# Editing a minibinder against a GatB/YqeY domain protein

The target was a GatB/YqeY domain-containing protein from Hyphomicrobium.

Target sequence: MRAKISNDLKGAMKAGEKQRVATLRLINAAIQSAEIEAKKDLDDAGILAVMTKMVKQRRDSIEQYTNGGRPDLAETEQAEIAIIEAYLPKQMDESEVAAAVQSAIQEAGAASAKDMGKVMGVLKAKYAGKMDFQKASAAVKAALG

Starting binder sequence: RIRRLEAEARRLFAEAKREQAILDKQIATARREKRIIDGAGGPTPRSRRAKRERQALLPVFIARILKIREIHAKTQDVLEELEAARAELARAQQ

Here is the predicted structure of the unmutated complex.
């Protein structure tokens, strides 16, 4: 993963893609800062965690910029999210999420909404970074209800 | 020089983390106040007060987000200088 980000930065610089260059430099800086704090190199899981956190923080910023009447600033954050998300695992489509929810219900032995925590634990263990757990939670509730 | 750059990068990252923690708390408070507004089912004295207080904080949140981004930009500059210094040292040791 680190090599792909580095190669893509070089390609973006050669192509004159200024926004993409700026965002890839931010990703590199975030990874390096995390490695300095941890006093060790991050593996791919650690790099994904850094980028997932970057997306979450930018979504929070977009909310505040929008609420404060600054959609101009929100647009910059949105463009960065699009670039960062390209490195995250492909998100499961609705059919794949539905199948995963049914499998997790069976694995957890879930019979009712009281078992929702068990089902979400299974989903988070298997599908971290691959699905929207707020939407998955709604699907689990519907299935158990 | 490398040691100073590493220390500076660590200081900037720690500063950014502190600012982010403050921002996260502020956003969490604002989201709780929004639940009060939504849960009221319409304008009430409590929901109106919560809305005014949340709106008054928006410029503060925006300023903090911009400060955090500035710290990250400074960190990026320091890390690039650190990388260059490390590469120079590695060549000198060959």
């Amino acid at each position: 993963m680190r090599a792909k980000i580095s190669n893509d930065l070089k390609g973006a610089m050669k192509a004159g893609e200024k926004q993409r260059v700026a965002t890839l430099r931010l990703i590199n800086a975030a990874i390096q800062s995390a490695e300095i704090e941890a006093k060790k190199d991050l593996d791919d899981a650690g790099i994904l965690a850094v980028m997932t956190k970057m997306v979450k923080q930018r979504r929070d910023s977009i909310e505040q910029y929008t609420n404060g009447g600054r959609p101009d600033l929100a647009e910059t954050e949105q463009a960065e999210i699009a670039i960062i998300e390209a490195y995250l695992p492909k998100q499961m489509d609705e059919s794949e999420v539905a199948a995963a929810v049914q499998s997790a219900i069976q694995e957890a032995g879930a019979a009712s909404a009281k078992d929702m925590g068990k089902v979400m634990g299974v989903l988070k263990a298997k599908y971290a970074g691959k699905m929207d757990f707020q939407k998955a939670s709604a699907a689990v509730k519907a299935a158990l209800g | 020089r490398i040691r100073r750059l590493e220390a500076e990068a660590r200081r900037l990252f720690a500063e950014a983390k502190r600012e982010q923690a403050i921002l996260d708390k502020q956003i969490a408070t604002a989201r709780r106040e929004k639940r009060i507004i939504d849960g009221a089912g319409g304008p009430t004295p409590r929901s109106r007060r919560a809305k005014r207080e949340r709106q008054a904080l928006l410029p503060v949140f925006i300023a903090r987000i911009l400060k955090i981004r500035e710290i990250h930009a400074k960190t990026q500059d320091v890390l690039e200088e650190l990388e260059a210094a490390r590469a120079e040292l590695a060549r000198a040791q060959q």

Nothing was measured experimentally; all structures and binding outcomes are computational predictions.

Round 1. With p.Ile65Val, the binder was predicted to bind about as tightly as the starting parent sequence, which was kept. In binder helix 2, Ile65 had packed against target Ser61, Gln64 and Tyr65; the shorter valine only grazed Ser61, Tyr65 and Glu77. New packing elsewhere, including binder Ile62 against target Leu73, may have compensated.

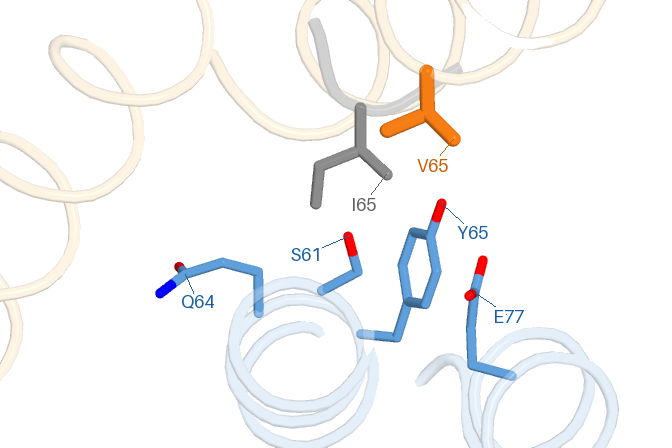
The p.Ile65Val edit beside target Ser61, Gln64, Tyr65 and Glu77, with the old side chain gray, the new orange and target residues blue. In every panel, a dashed line is a polar contact in that particular model; the text follows the consensus of the predictions, so the two can differ.

Round 2. Predicted binding of the p.Gln20Asn variant was impaired, and it was dropped. In helix 1, the shorter amide traded packing against target Gln57 for a hydrogen bond to it. Other contacts shifted too, and the separation of binder Ile27 from target Gln64 may have contributed.

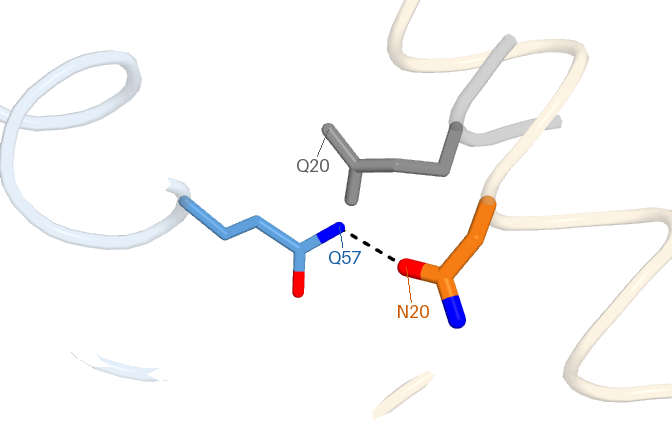
The p.Gln20Asn edit beside target Gln57.

Round 3. Placing p.Arg31Lys + p.Leu58Asn + p.Glu80Gln in the binder gave a design predicted to be poorer than the parent sequence, which stayed. Lys31 kept arginine's salt bridge to target Glu63 but not to Asp60, and neutral Gln80 lost the bridge to target Arg25. These losses plausibly outweighed a new hydrogen bond from Asn58 to target Gln64.

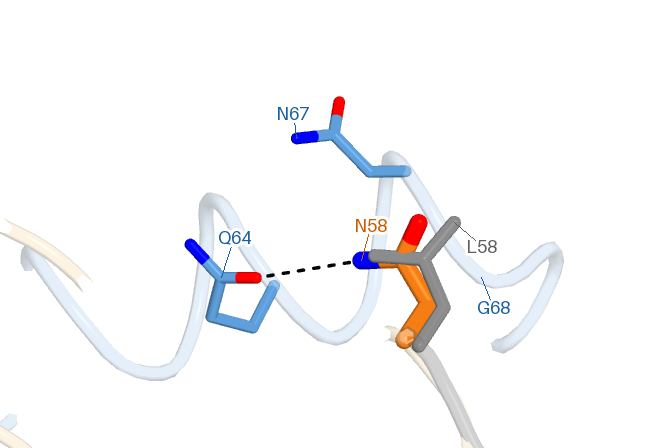
The p.Leu58Asn edit beside target Gln64, Asn67 and Gly68.

Round 4. The p.Phe13Ile edit was predicted to leave the binder better able to bind, and was carried forward. In helix 1, isoleucine preserved phenylalanine's packing against target Ser33 and Glu37 and added Ile36. A compact, branched side chain may fit this helical surface better than a ring. Binder Gln76 also gained a hydrogen bond to the backbone of target Leu26.

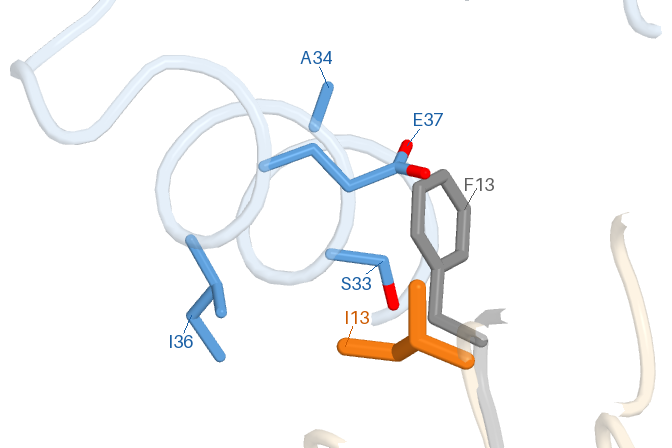
The p.Phe13Ile edit beside target Ser33, Ile36 and Glu37.

Round 5. With p.Ile13Leu + p.Gln76Phe + p.Glu80Gln, the binder was expected to bind far less tightly, and the parent sequence stood. Leu13 lost target Ser33 and Ile36, Phe76 could not make glutamine's hydrogen bond to target Leu26, and Gln80 gave up the salt bridge to target Arg25. Each edit's share of the damage was unresolved.

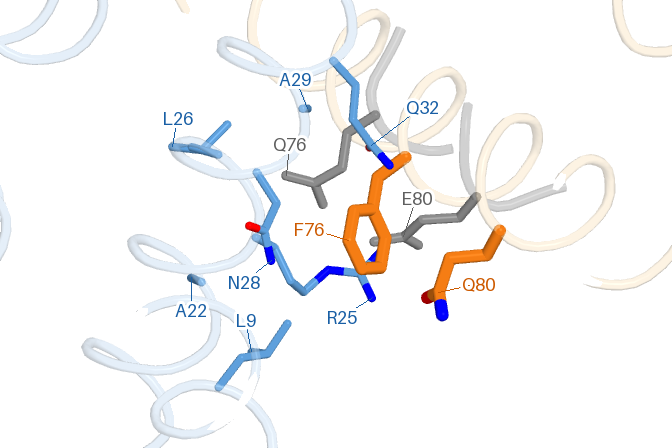
The p.Gln76Phe + p.Glu80Gln edits beside target Arg25, Leu26, Asn28 and Ala29.

Round 6. Computed binding of the p.Leu58Glu + p.Leu66Ile + p.Arg69Glu variant was impaired, so it was set aside. Binder Arg69 had formed salt bridges with target Glu77 and Glu80. Its replacement hydrogen-bonded to target Tyr65 but put a negative charge near Glu77, probably causing repulsion. Ile66 loosened the packing against target Leu73, while Glu58 kept leucine's contacts.

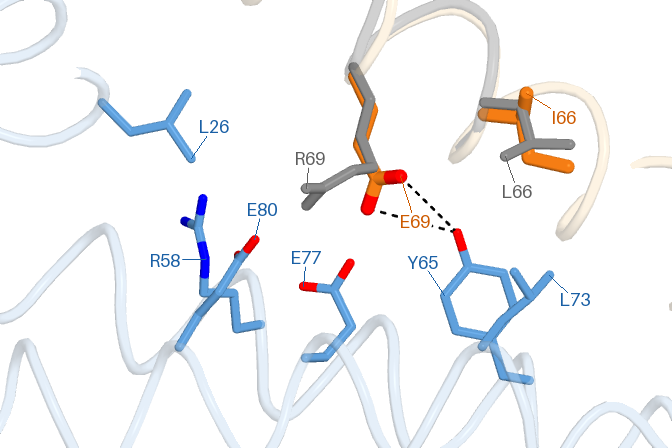
The p.Leu66Ile + p.Arg69Glu edits beside target Tyr65, Leu73, Glu77 and Glu80.

Round 7. Introducing p.Ile62Trp + p.Ile65Gln + p.Leu66Trp gave a poorer predicted binder than the parent sequence, which was retained. Gln65 exchanged packing against target Ser61, Gln64 and Tyr65 for a hydrogen bond to Ser61. Trp62 left target Gly68 and Arg70 for Leu73, and Trp66 met target Thr76 instead of Leu73. The added bulk and polarity may have disturbed a closely fitted patch.

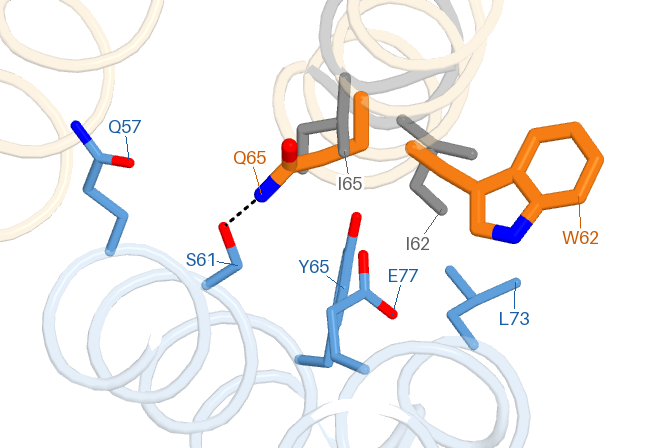
The p.Ile62Trp + p.Ile65Gln edits beside target Ser61, Tyr65 and Leu73, with the old binder laid onto the new pose.

Round 8. The p.Phe61Thr edit was computed to make the binder better able to bind, and it joined the parent sequence. Both side chains packed from helix 2 against target Gln64, so the local contacts did not explain the gain. Binder Asp24 no longer lay close to target Asp60, which may have eased repulsion.

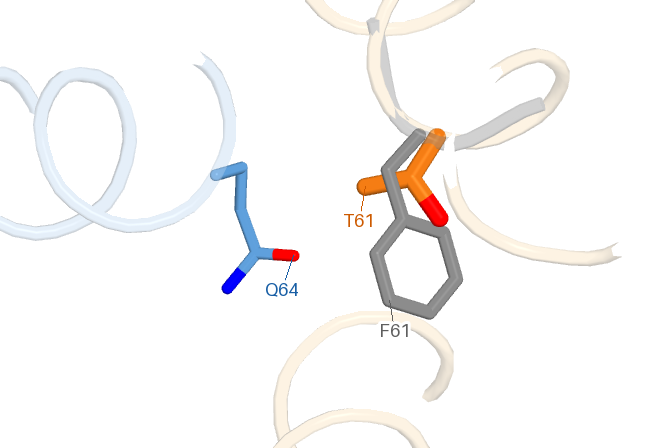
The p.Phe61Thr edit beside target Gln64.

Round 9. With p.Thr75Ile, the modelled binder held the target about as tightly, and the edit was not kept. Either residue at this helix 2 position merely brushed target Ser33, so the extra hydrophobic surface apparently had little to rest against.

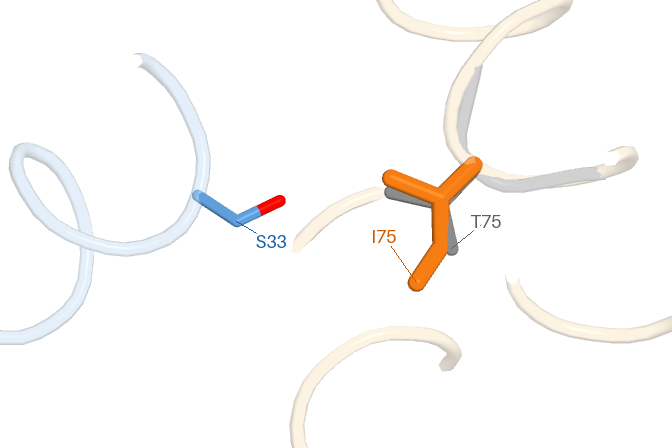
The p.Thr75Ile edit beside target Ser33.

Round 10. For the p.Gln20Phe + p.Ile62Phe + p.Glu80Asp variant, predicted binding was impaired, and the parent sequence remained. Phe20 packed more fully against target Gln57, Phe62 added target Arg70, and Asp80 preserved the bridge to target Arg25. However, binder Leu58, Ile65 and Leu66 lost target Asn67, Gln64 and Leu73, respectively, suggesting that the rings fitted at the expense of other packing.

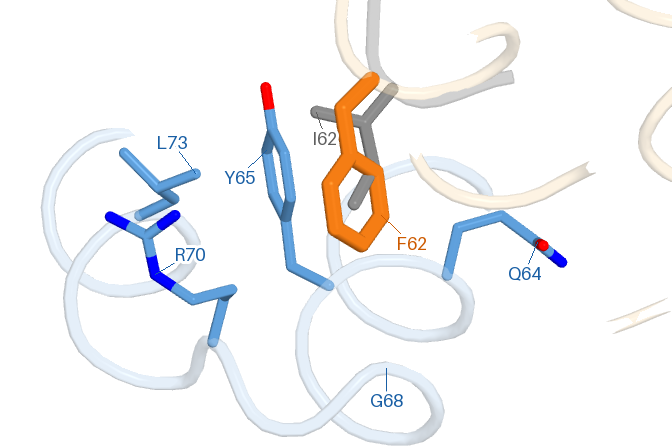
The p.Ile62Phe edit beside target Gln64, Tyr65, Gly68 and Arg70.

Round 11. Combining p.Ala30Arg + p.Gln76Val + p.Glu83Asn gave a better predicted binder, which became the parent sequence. Where alanine had scarcely reached target Gln64, the long Arg30 hydrogen-bonded to Gln64 and Asn67. Val76 replaced a hydrogen bond to target Leu26 with packing, still touching Arg25 and Ala29. Asn83 hydrogen-bonded to target Gln32, whereas glutamate had lacked a stable partner. No single edit could be credited.

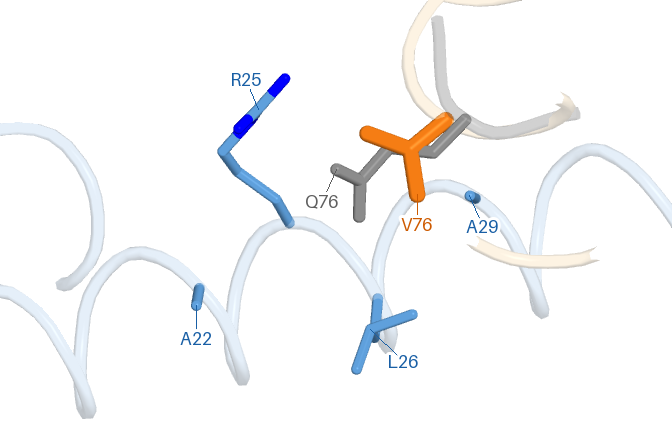
The p.Gln76Val edit beside target Arg25, Leu26 and Ala29.

Round 12. The p.Arg86Val edit was expected to leave the binder about as able to bind, and was not adopted. Late in helix 2, arginine had skimmed target Gln32, and valine made no lasting contact. Binder Arg30 lost its hydrogen bonds to the target, so these were perhaps dispensable or offset by new packing elsewhere.

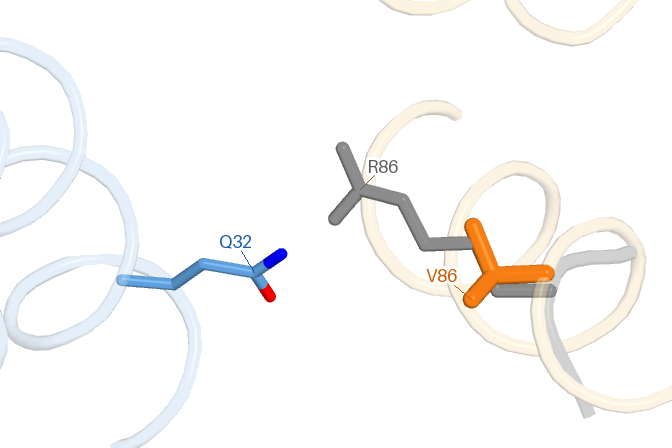
The p.Arg86Val edit beside target Gln32.

Round 13. With p.Ile65Leu, the binder was predicted to bind far less tightly, and the edit was discarded. Isoleucine had nestled against target Ser61, Gln64 and Tyr65; the variant could not be placed reliably, so its contacts were unknown. Because valine had been tolerated in an earlier parent sequence, this site may favor branching at the beta carbon, which leucine lacks.

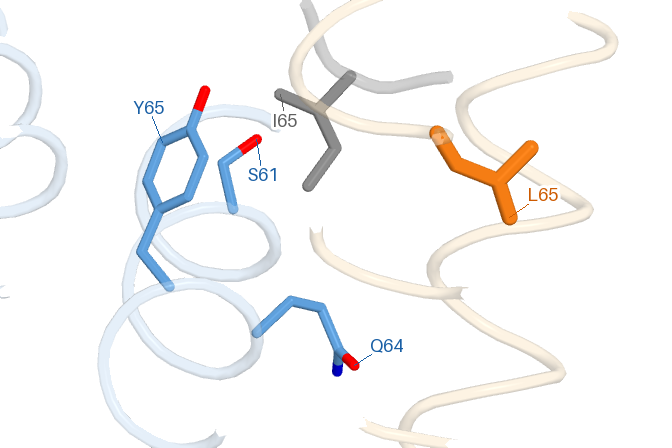
The p.Ile65Leu edit beside target Ser61, Gln64 and Tyr65, with the variant laid onto the earlier design's pose.

Round 14. Modelled binding of the p.Ile62Leu + p.Leu66Val + p.Arg86Asp variant was essentially unchanged, and the parent sequence stood. Leu62 kept the packing against target Gln64 and Tyr65. The smaller Val66 lost target Leu73 and only grazed Tyr65, and Asp86 found no partner. Positions 62 and 66 thus seemed to accept modest aliphatic changes.

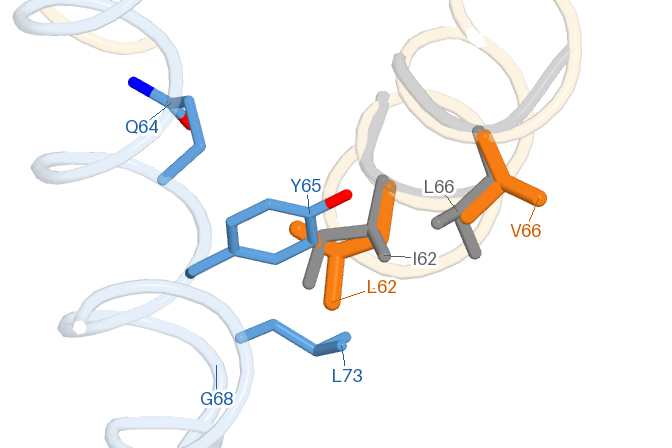
The p.Ile62Leu + p.Leu66Val edits beside target Gln64, Tyr65 and Leu73.

Round 15. Placing p.Ile13Val in the binder gave a design predicted to be on par with the parent sequence, which was kept. Valine held target Ser33 and Glu37 but lost Ile36. The gain in round 4 therefore probably owed more to compact, beta-branched shape than to reaching Ile36.

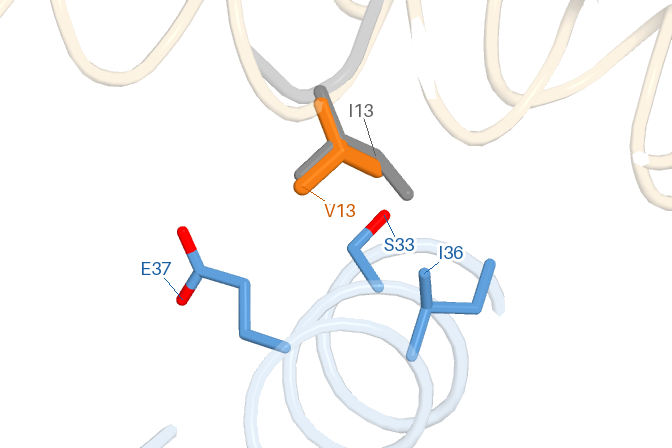
The p.Ile13Val edit beside target Ser33, Ile36 and Glu37.

Round 16. The p.Val76Ala edit was computed to leave the binder about as able to bind, and was not carried forward. Alanine lost target Leu26 and only brushed Arg25 and Ala29, while binder Glu80 gained packing against target Arg25. Valine's contacts appeared to be minor or replaceable.

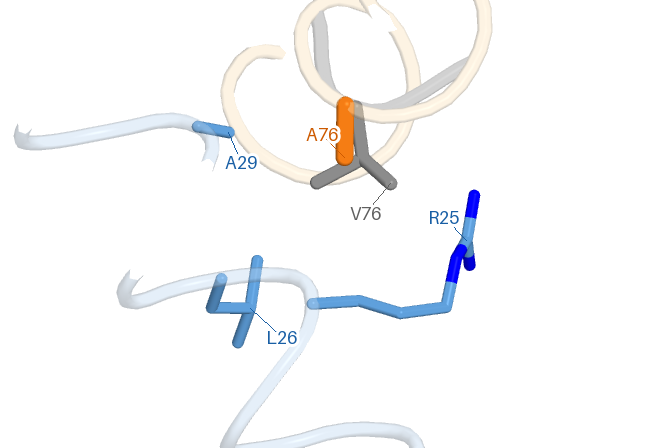
The p.Val76Ala edit beside target Arg25, Leu26 and Ala29.

Round 17. With p.Asn83Gln + p.Ala90Glu + p.Gln93Arg, the binder was expected to bind about as tightly, so the parent sequence stayed. The longer Gln83 lost the hydrogen bond to target Gln32, suggesting that it had contributed little. Positions 90 and 93, at the end of helix 2, made no stable target contact before or after.

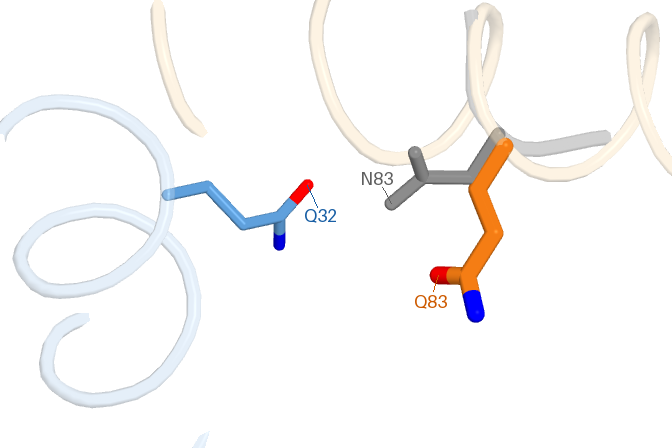
The p.Asn83Gln edit beside target Gln32.

Round 18. Predicted binding of the p.Leu79Asn variant was about unchanged, and leucine was retained. It had packed from helix 2 against target Ala29 and Gln32. Asparagine kept the Gln32 contact and hydrogen-bonded to the Ala29 backbone, apparently an even trade.

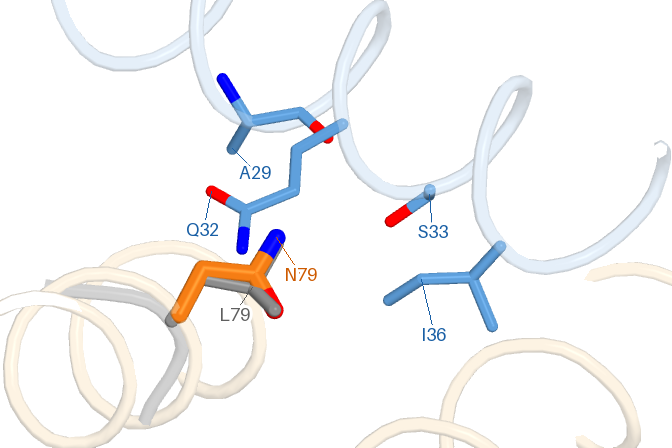
The p.Leu79Asn edit beside target Ala29 and Gln32.

The best design overall was that of round 11, carrying p.Phe13Ile + p.Ala30Arg + p.Phe61Thr + p.Gln76Val + p.Glu83Asn. It was predicted to bind far better than the start, with a confidently modelled interface.

Final binder sequence: RIRRLEAEARRLIAEAKREQAILDKQIATRRREKRIIDGAGGPTPRSRRAKRERQALLPVTIARILKIREIHAKTVDVLEELNAARAELARAQQ

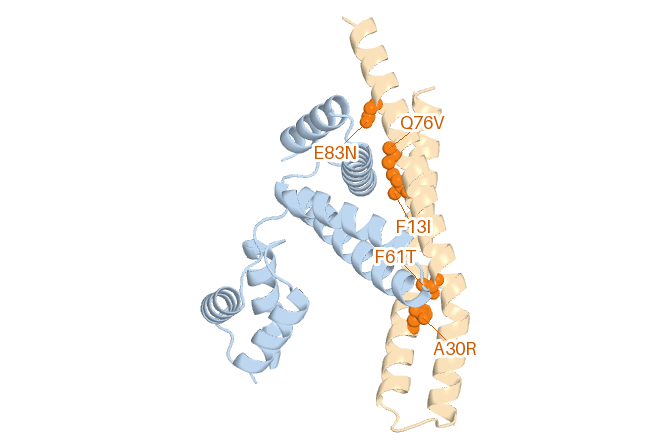
The final complex, with the target pale blue, the binder pale orange and side chains that differ from the start as orange spheres.

The predictions favored a beta-branched hydrophobic residue at binder position 65, against target Ser61, Gln64 and Tyr65, and another at 13, against target Ser33 and Glu37. They preferred threonine to phenylalanine at 61, with moderate aliphatic side chains at 62 and 66. The better designs paired binder Arg31 with target Asp60 and Glu63, binder Arg69 with target Glu77 and Glu80, and binder Glu80 with target Arg25. Binder Arg30, Val76 and Asn83 helped as a set, although positions 75, 76, 79, 83 and 86 tolerated substitution.

The clearest binder residues to avoid were leucine at 65 and asparagine at 20. On evidence from combined edits only, the predictions also disfavored aromatic bulk at 62, 66 or 76, glutamine at 65, and removing or reversing the charges that formed those salt bridges.